# Questions for a kinase surface: a minibinder redesigned step by step

The target is a putative tagatose 6-phosphate kinase from Gammaproteobacteria, shown here as a sequence that may be only one domain of it.

Target sequence: MANADDLIKSYVAAGFKKIHLDCSMSCQDDPIPLTDDIVAERAARLAKVAEETCLEHFGEADLEYVIGTEVPVPGGAHETLSELAVTTPDAARATLEAHRHAFEKQGLNAIWPRIIALVVQPGVEFDHTNVIDYQPAKASALSQMVENYETLIFEAHSTDYQTPQSLRQLVIDHFAILKLAQR

Starting minibinder sequence: GTEYDLVFLKDGEISVSVPEEAPPGSGISVFRDSLPLRRDPSDPSKFNLALRDKDGNITSEETLTADEVKEILRNIKDFPEAVPEIINSFLN

Predicted starting complex, target first:
């Protein structure tokens, strides 16, 4: 695997503006499981490299960041659609605060507003034969929690087969980055 | 299949982030914004599209109707069919 710092430098120098810092994946010599603090510290370090690279190459840093990754269902080793759980507000807040603290320690308070999104599980998924439709009531606590943030929204994955009505409701509920793939 | 981000910012900007080549398993995903749309502040029935080069400089700006936005989105290769309908519901 390429050095993550070199990869960030290459992408930023090439003009990429939106960077998803998914530092929850284990590297070869990582302890398992990774804590929020370790993930956040790695994300903050990479963001600092990205900011410095952007300033060096373009004279300003206006990068936007997405943090986090879809978190597996707590207590389950291999989740099925029947075991899908919505990200809790407490888990989302813990991830956000760990990242905010790590960014502060790196001297990145000024760029925190450019963390535009946190990846969450709003209760949607699909497999070969089934789709879990969005159920707004199950995600309402999470949706309300992010209203305390001026700019932050959530990113949702696996939304490809939701109805147009469900996709609209997801956006209204602040799951407002929809990652879609054509199948 | 190609993944796309459809982004609805709280300040009203809508964008479609088109994927750029990214190494698998790197822990890093990158996208280049390619269709940043915003309601025209002087005419809410219209939208502004500001295209940028790889250095971030604006190379063109256009004011578009909702129908023009939908046509542009339909012409993107492998674009998810639901996206024009979603954007249309927010544009109208």
């Amino acid at each position: 695997m390429a050095n993550a710092d070199d990869l960030i430098k290459s992408y930023v120098a090439a003009g990429f503006k939106k960077i998803h810092l998914d530092c929850s994946m284990s590297c070869q010599d990582d302890p398992i499981p990774l804590t929020d603090d370790i993930v956040a510290e790695r994300a903050a370090r990479l963001a600092k490299v990205a900011e410095e690279t952007c300033l060096e190459h373009f004279g300003e840093a206006d990068l936007e960041y997405v943090i986090g990754t879809e978190v597996p269902v707590p207590g389950g080793a291999h989740e099925t659609l029947s075991e899908l759980a919505v990200t809790t507000p407490d888990a989302a807040r813990a991830t956000l605060e760990a990242h905010r603290h790590a960014f502060e320690k790196q001297g990145l308070n000024a760029i925190w507003p450019r963390i535009i999104a946190l990846v969450v599980q709003p209760g949607v998924e699909f497999d070969h034969t089934n789709v879990i439709d969005y159920q707004p009531a199950k995600a309402s606590a999470l949706s309300q929690m992010v209203e305390n943030y001026e700019t932050l929204i959530f990113e949702a994955h696996s939304t490809d087969y939701q109805t147009p009505q469900s996709l609209r409701q997801l956006v209204i509920d602040h799951f407002a980055i929809l990652k879609l793939a054509q199948r | 299949g190609t993944e796309y981000d459809l982004v609805f910012l709280k300040d009203g900007e809508i964008s479609v982030s088109v994927p750029e080549e990214a190494p698998p398993g790197s822990g890093i995903s990158v996208f280049r914004d390619s269709l940043p749309l915003r309601r025209d502040p002087s005419d809410p029935s219209k939208f502004n599209l500001a295209l940028r080069d790889k250095d971030g400089n604006i190379t063109s700006e256009e004011t578009l109707t909702a129908d023009e936005v939908k046509e542009i989105l339909r012409n993107i290769k492998d674009f998810p069919e639901a996206v024009p309908e979603i954007i249309n519901s927010f544009l109208n």

The structures and the verdicts on binding in these pages are all computed; no affinity has been measured.

## 1. E81Q/F90L

Problem: Both replacements fall on the binder's helix 2. One trades a charged side chain for a neutral one of similar size, the other an aromatic ring for a smaller aliphatic group. How does the pair compare with the starting design?

Solution: The pair is predicted to be tolerated, with binding about the same, so the starting design remains the current lead. Binder Phe90 packs on target Arg168 and Val171, and Leu90 does too. Glu81 has only a slight contact with target Gln182, which Gln81 loses. Leucine probably serves because it is still hydrophobic, though the paired change leaves some doubt.

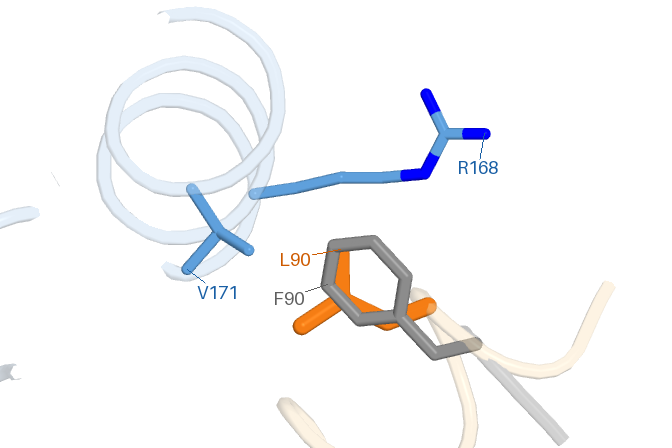
F90L in close-up, with the old phenylalanine in gray, the new leucine in orange, and target Arg168 and Val171 in blue. Only one of the repeated predictions is pictured each time, with dashes for its possible hydrogen bonds; the description keeps to bonds found in a majority of the models.

## 2. P19W

Problem: Pro19 lies on the binder's strand 2. What happens when a large aromatic residue takes its place?

Solution: This design is predicted to bind more tightly and becomes the current lead. Pro19 has no steady contact with the target, whereas Trp19 packs on target His20 and Lys179. Two binder contacts disappear, Glu3 on Lys179 and Glu20 on Phe16. The likely reason for the gain is the broad aromatic surface that tryptophan adds where little was touching.

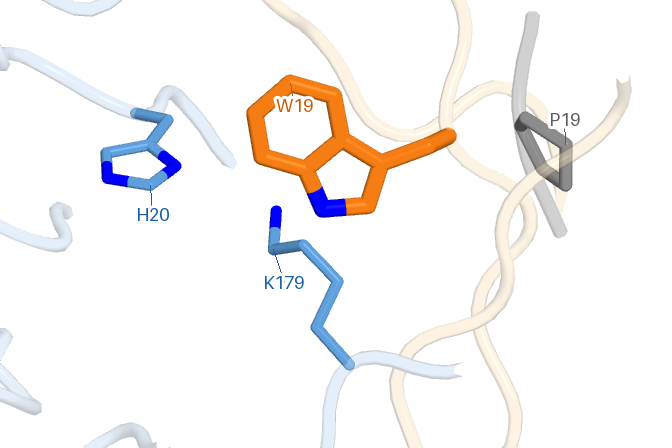
P19W in close-up, with target His20 and Lys179.

## 3. V30I

Problem: Val30 is on strand 3 of the binder. Isoleucine is just as greasy but one carbon larger. Does the extra carbon matter?

Solution: Predicted binding is weaker, and the P19W design stays in the lead. Val30 packs on target Tyr11 and Phe16, while Ile30 keeps only Tyr11. Since hydrophobicity is preserved, the added bulk may be what fits poorly.

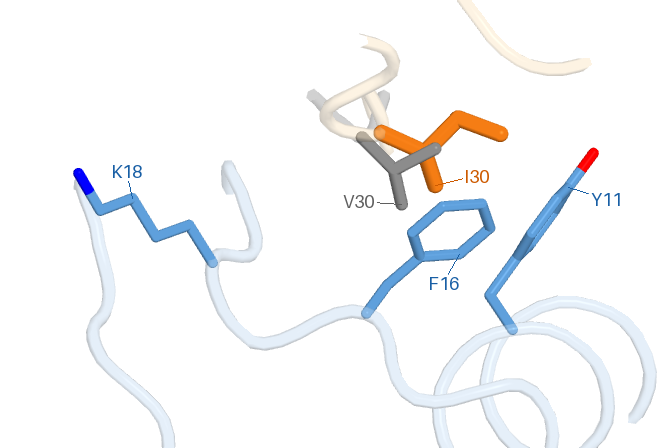
V30I in close-up, with target Tyr11, Phe16 and Lys18.

## 4. F90G

Problem: Position 90 on helix 2 comes up again, this time with glycine, which removes the side chain altogether. What follows?

Solution: The replacement is predicted to be damaging, and the current lead is unchanged. Phe90 packs on target Arg168, Val171 and Ile172; Gly90 keeps just a faint contact with Arg168. Binder Ser89 also loses its hydrogen bond to Arg168, while Ser29 gains packing on His20. Glycine has no hydrophobic surface to offer here, which probably explains the loss and is consistent with leucine being tolerated in the first design.

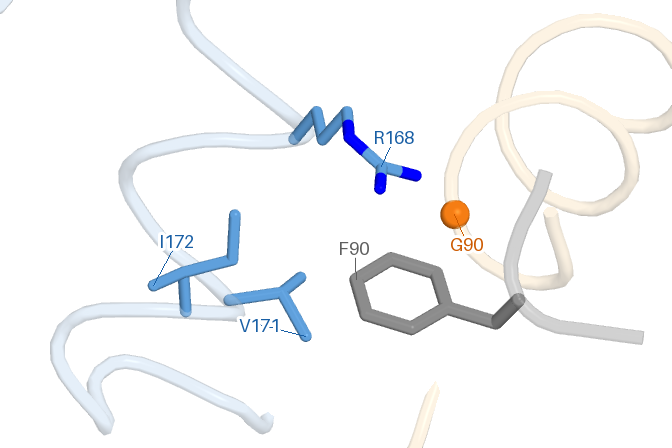
F90G in close-up, with target Arg168, Val171 and Ile172.

## 5. A22G

Problem: Ala22 sits in a binder loop, and glycine takes away its single methyl group. Can so small a change be felt?

Solution: It is expected to be a weaker binder, so the lead does not move. Ala22 grazes target Leu7 and Tyr11, and Gly22 grazes Tyr11 alone. Elsewhere, binder Lys10 loses a hydrogen bond to the backbone of Val146 and Phe90 loses Ile172, while Ile28 gains Tyr11 and the backbone of Asp78 gains a hydrogen bond to Gln182. The missing methyl may contribute, but these mixed contacts do not settle the cause.

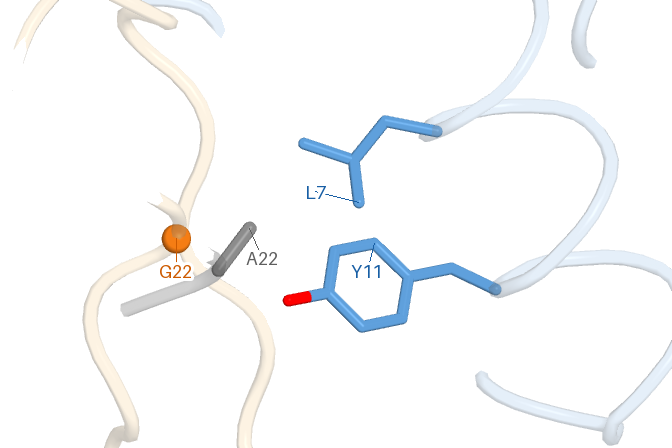
A22G in close-up, with target Leu7 and Tyr11.

## 6. G27L

Problem: Gly27 is in the loop leading into the binder's strand 3. What does a large hydrophobic side chain do there?

Solution: A predicted loss, and the current lead stands. Leu27 does gain contacts, packing on target Ala4 and Leu46 and forming a backbone hydrogen bond with Asp22, which Gly27 only brushes in the lead. But binder Ile28 gives up Ala4 for Tyr11, and Phe90 loses Arg168 and Ile172, while Ala82 gains Pro164. The new side chain probably costs more in displaced neighbors than it earns.

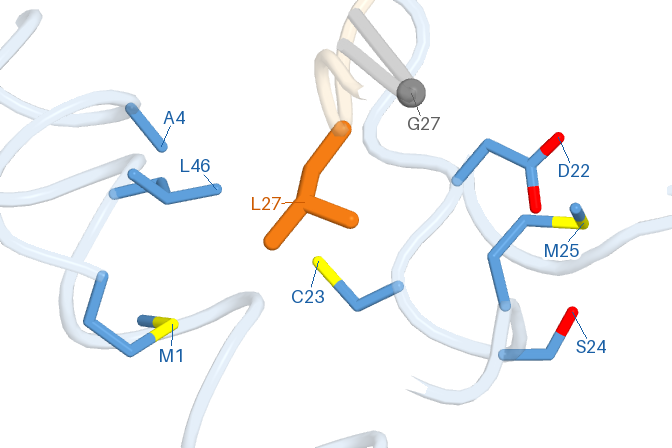
G27L in close-up, with target residues including Ala4, Asp22 and Leu46.

## 7. F8S/V30D

Problem: Two hydrophobic residues, Phe8 on strand 1 and Val30 on strand 3, become a small polar residue and an acidic one. How does the interface respond?

Solution: This design is predicted to bind much more weakly, and the lead is kept. The model no longer places the binder reliably, so its new contacts cannot be read. In the lead, Phe8 packs on target Val171 and shares a backbone hydrogen bond with Ala176, while Val30 packs on Tyr11 and Phe16. Polar groups are a poor match for such hydrophobic surroundings, though the pair cannot show which replacement does more harm.

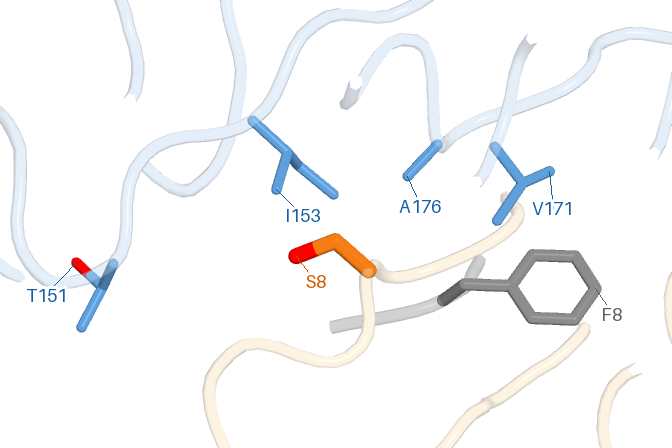
F8S laid onto the earlier design's pose, with target Thr151, Ile153, Val171 and Ala176.

## 8. E3M/D5Y

Problem: Both replacements are on strand 1, and both remove an acidic side chain. Does the strand need those charges?

Solution: Predicted binding is far weaker, and the lead remains P19W. Again there is no dependable placement to inspect. In the lead, Glu3 packs on target Ala181, while Asp5 packs on Ile177 and forms a salt bridge with Lys179, despite lying near the like-charged Glu155. Losing negative charge near Lys179 is a plausible cause, but the two replacements cannot be separated.

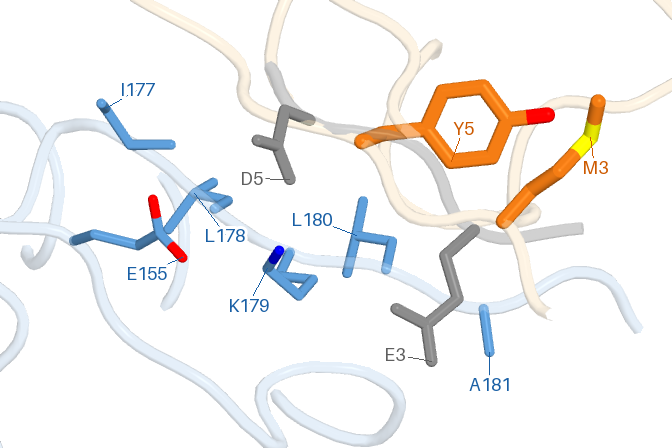
E3M/D5Y laid onto the earlier design's pose, with target residues including Glu155, Ile177 and Lys179.

## 9. G27A

Problem: Position 27 returns with the smallest side chain available, a lone methyl. Is that acceptable?

Solution: It is predicted to bind more weakly, leaving the lead as it was. Ala27 packs on target Cys23 and forms the backbone hydrogen bond with Asp22. As with leucine, binder Ile28 swaps Ala4 for Tyr11, and Phe90 loses Ile172. Even a methyl group seems to be more than this spot takes comfortably.

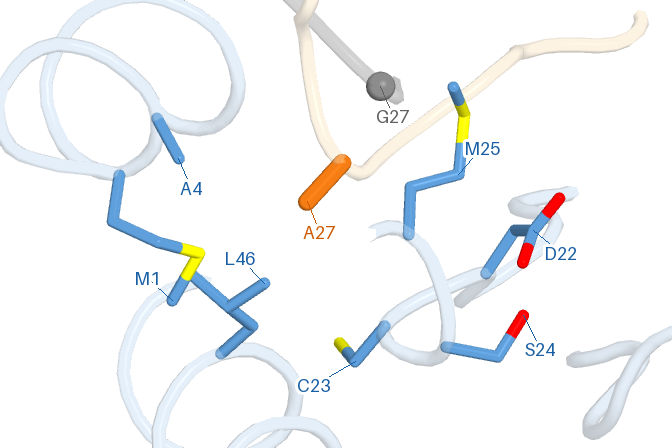
G27A in close-up, with target residues including Ala4, Asp22 and Cys23.

## 10. V30M

Problem: Methionine is longer and more flexible than valine. How does it fare at position 30 on strand 3?

Solution: This is expected to be a weaker binder, and the lead holds. Yet Met30 touches more of the target than Val30, packing on Ile8 and Ile19 as well as Tyr11 and Phe16. Binder Pro80 loses Leu180, and Phe90 loses Ile172. As with isoleucine, extra size is the likeliest fault, and added contacts do not make up for it.

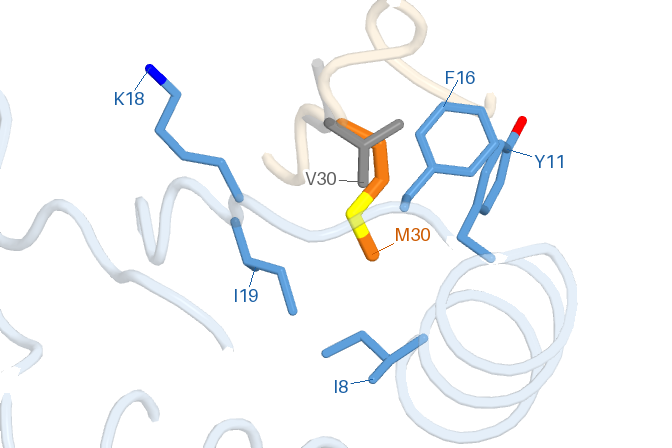
V30M in close-up, with target Ile8, Tyr11, Phe16, Lys18 and Ile19.

## 11. Y4R

Problem: Tyr4 lies on strand 1. What if its aromatic side chain gives way to a positively charged one?

Solution: Predicted binding is weaker, so nothing is carried forward. The backbone hydrogen bond between position 4 and target Leu180 survives. Binder Thr2 loses its backbone hydrogen bond with Gln182, while Glu3 gains packing on Lys179. The lost bond may play a part, but the contacts do not fully explain the result.

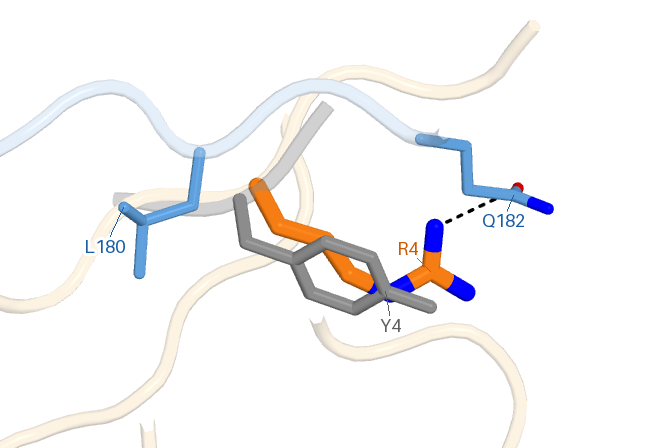
Y4R in close-up, with target Leu180 and Gln182.

## 12. G27D

Problem: Could an acidic side chain suit position 27 in the loop?

Solution: The replacement is predicted to be damaging, and the current lead persists. Asp27 packs on target Cys23 and Leu46 and has the backbone hydrogen bond with Asp22, and binder Val30 gains Ile19. Against that, Ile28 loses Ala4, and Phe90 loses Arg168 and Ile172. Small, greasy or charged, each side chain tried here disturbs Ile28 and Phe90, so its mere presence is the probable trouble.

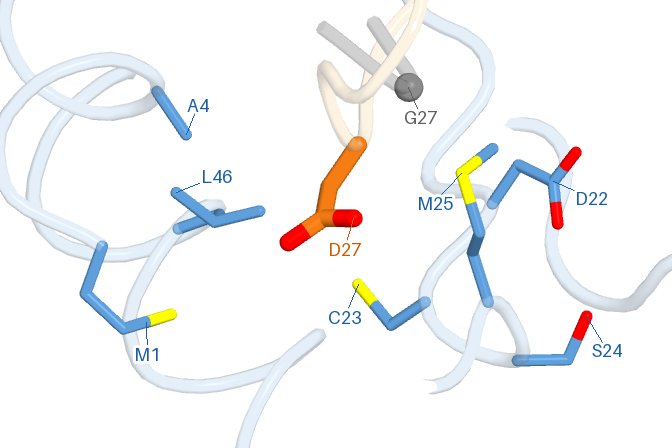
G27D in close-up, with target residues including Asp22, Cys23 and Leu46.

## 13. V83I

Problem: Val83 is on helix 2, and isoleucine lengthens it by one carbon. What does that carbon do?

Solution: It brings a predicted gain, and P19W/V83I is the new current lead. Val83 scarcely reaches target Leu180, while Ile83 packs on it. The extra hydrophobic surface probably accounts for the improvement.

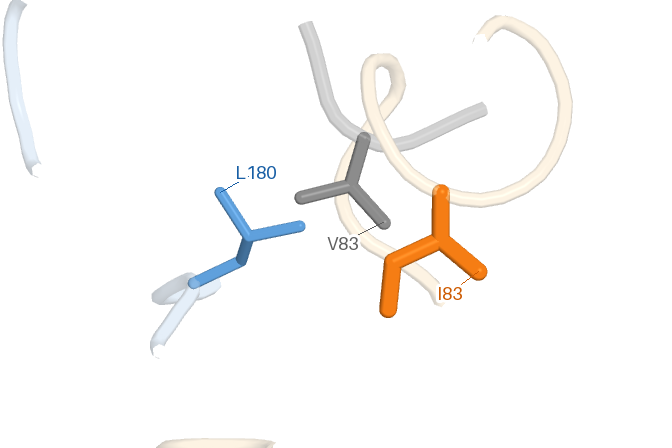
V83I in close-up, with target Leu180.

## 14. E85D

Problem: Glu85, also on helix 2, becomes aspartate, with the same charge on a shorter side chain. Is the charge enough?

Solution: This design is predicted to bind more weakly, and P19W/V83I remains the lead. Glu85 packs on target Pro164; Asp85 makes no steady contact. With charge unchanged, the shorter reach is the likely reason.

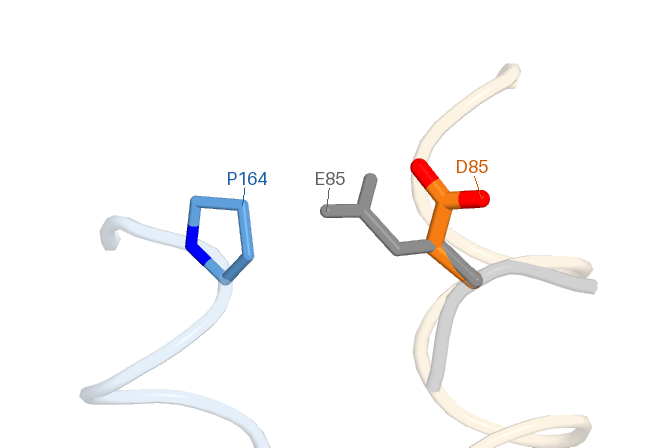
E85D in close-up, with target Pro164.

## 15. F31M/E81D

Problem: Phe31 on strand 3 becomes a flexible, unbranched methionine, and Glu81 on helix 2 becomes a shorter acid. What does the pair do?

Solution: The pair is predicted to be advantageous, and both replacements join the lead. Met31 keeps what Phe31 has, packing on target Lys18 and a backbone hydrogen bond with it, and position 81 has no steady contact before or after. The changes appear elsewhere: binder Leu9 packs on Ile153, and Glu13 forms a salt bridge with Lys18, though near the like-charged Glu64. That salt bridge may help, but neither replacement can be given the credit.

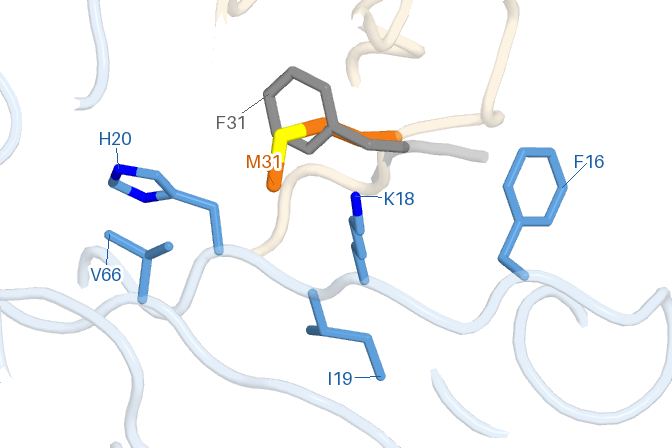
F31M in close-up, with target Phe16, Lys18, Ile19, His20 and Val66.

## The best design and what the target wants

The overall best is this last lead, carrying P19W/V83I/F31M/E81D. It is predicted to bind much more tightly than the starting design.

Final minibinder sequence: GTEYDLVFLKDGEISVSVWEEAPPGSGISVMRDSLPLRRDPSDPSKFNLALRDKDGNITSEETLTADEVKEILRNIKDFPDAIPEIINSFLN

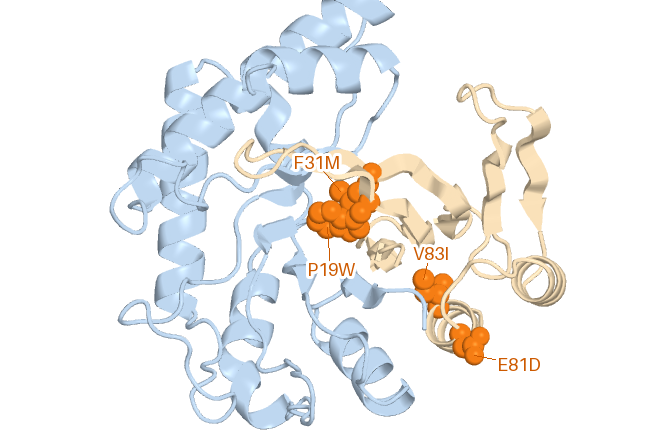
The whole final complex, with the target in pale blue, the binder in pale orange, and the side chains that differ from the start as orange spheres.

The predictions favor a binder that lines up two strands with the target. On strand 1, Tyr4, Leu6 and Phe8 form backbone hydrogen bonds with target Leu180, Leu178 and Ala176; on strand 3, Ser29 and Met31 do so with His20 and Lys18. Tyrosine is preferred to arginine at position 4.

Around this frame, the target wants hydrophobic side chains of the right size: valine at 30, where both larger residues lose; isoleucine at 83; a broad aromatic at 19; and phenylalanine at 90, where leucine seems acceptable but glycine does not. Glutamate at 85 needs its full length. Acidic residues suit the neighborhood of Lys18 and Lys179, as Glu13, Asp33 and Glu3 show in the final model, although target Glu64 and Glu155 lie close by.

What to avoid is any side chain at Gly27, trimming Ala22 to glycine, and, with less certainty because the replacements came in pairs, polar residues at 8 and 30 or the loss of the acids at 3 and 5. The benefit of F31M/E81D also belongs to the pair until each is tried alone. Above all, more contacts do not guarantee stronger predicted binding: at positions 27 and 30, side chains that touch more of the target still fare worse.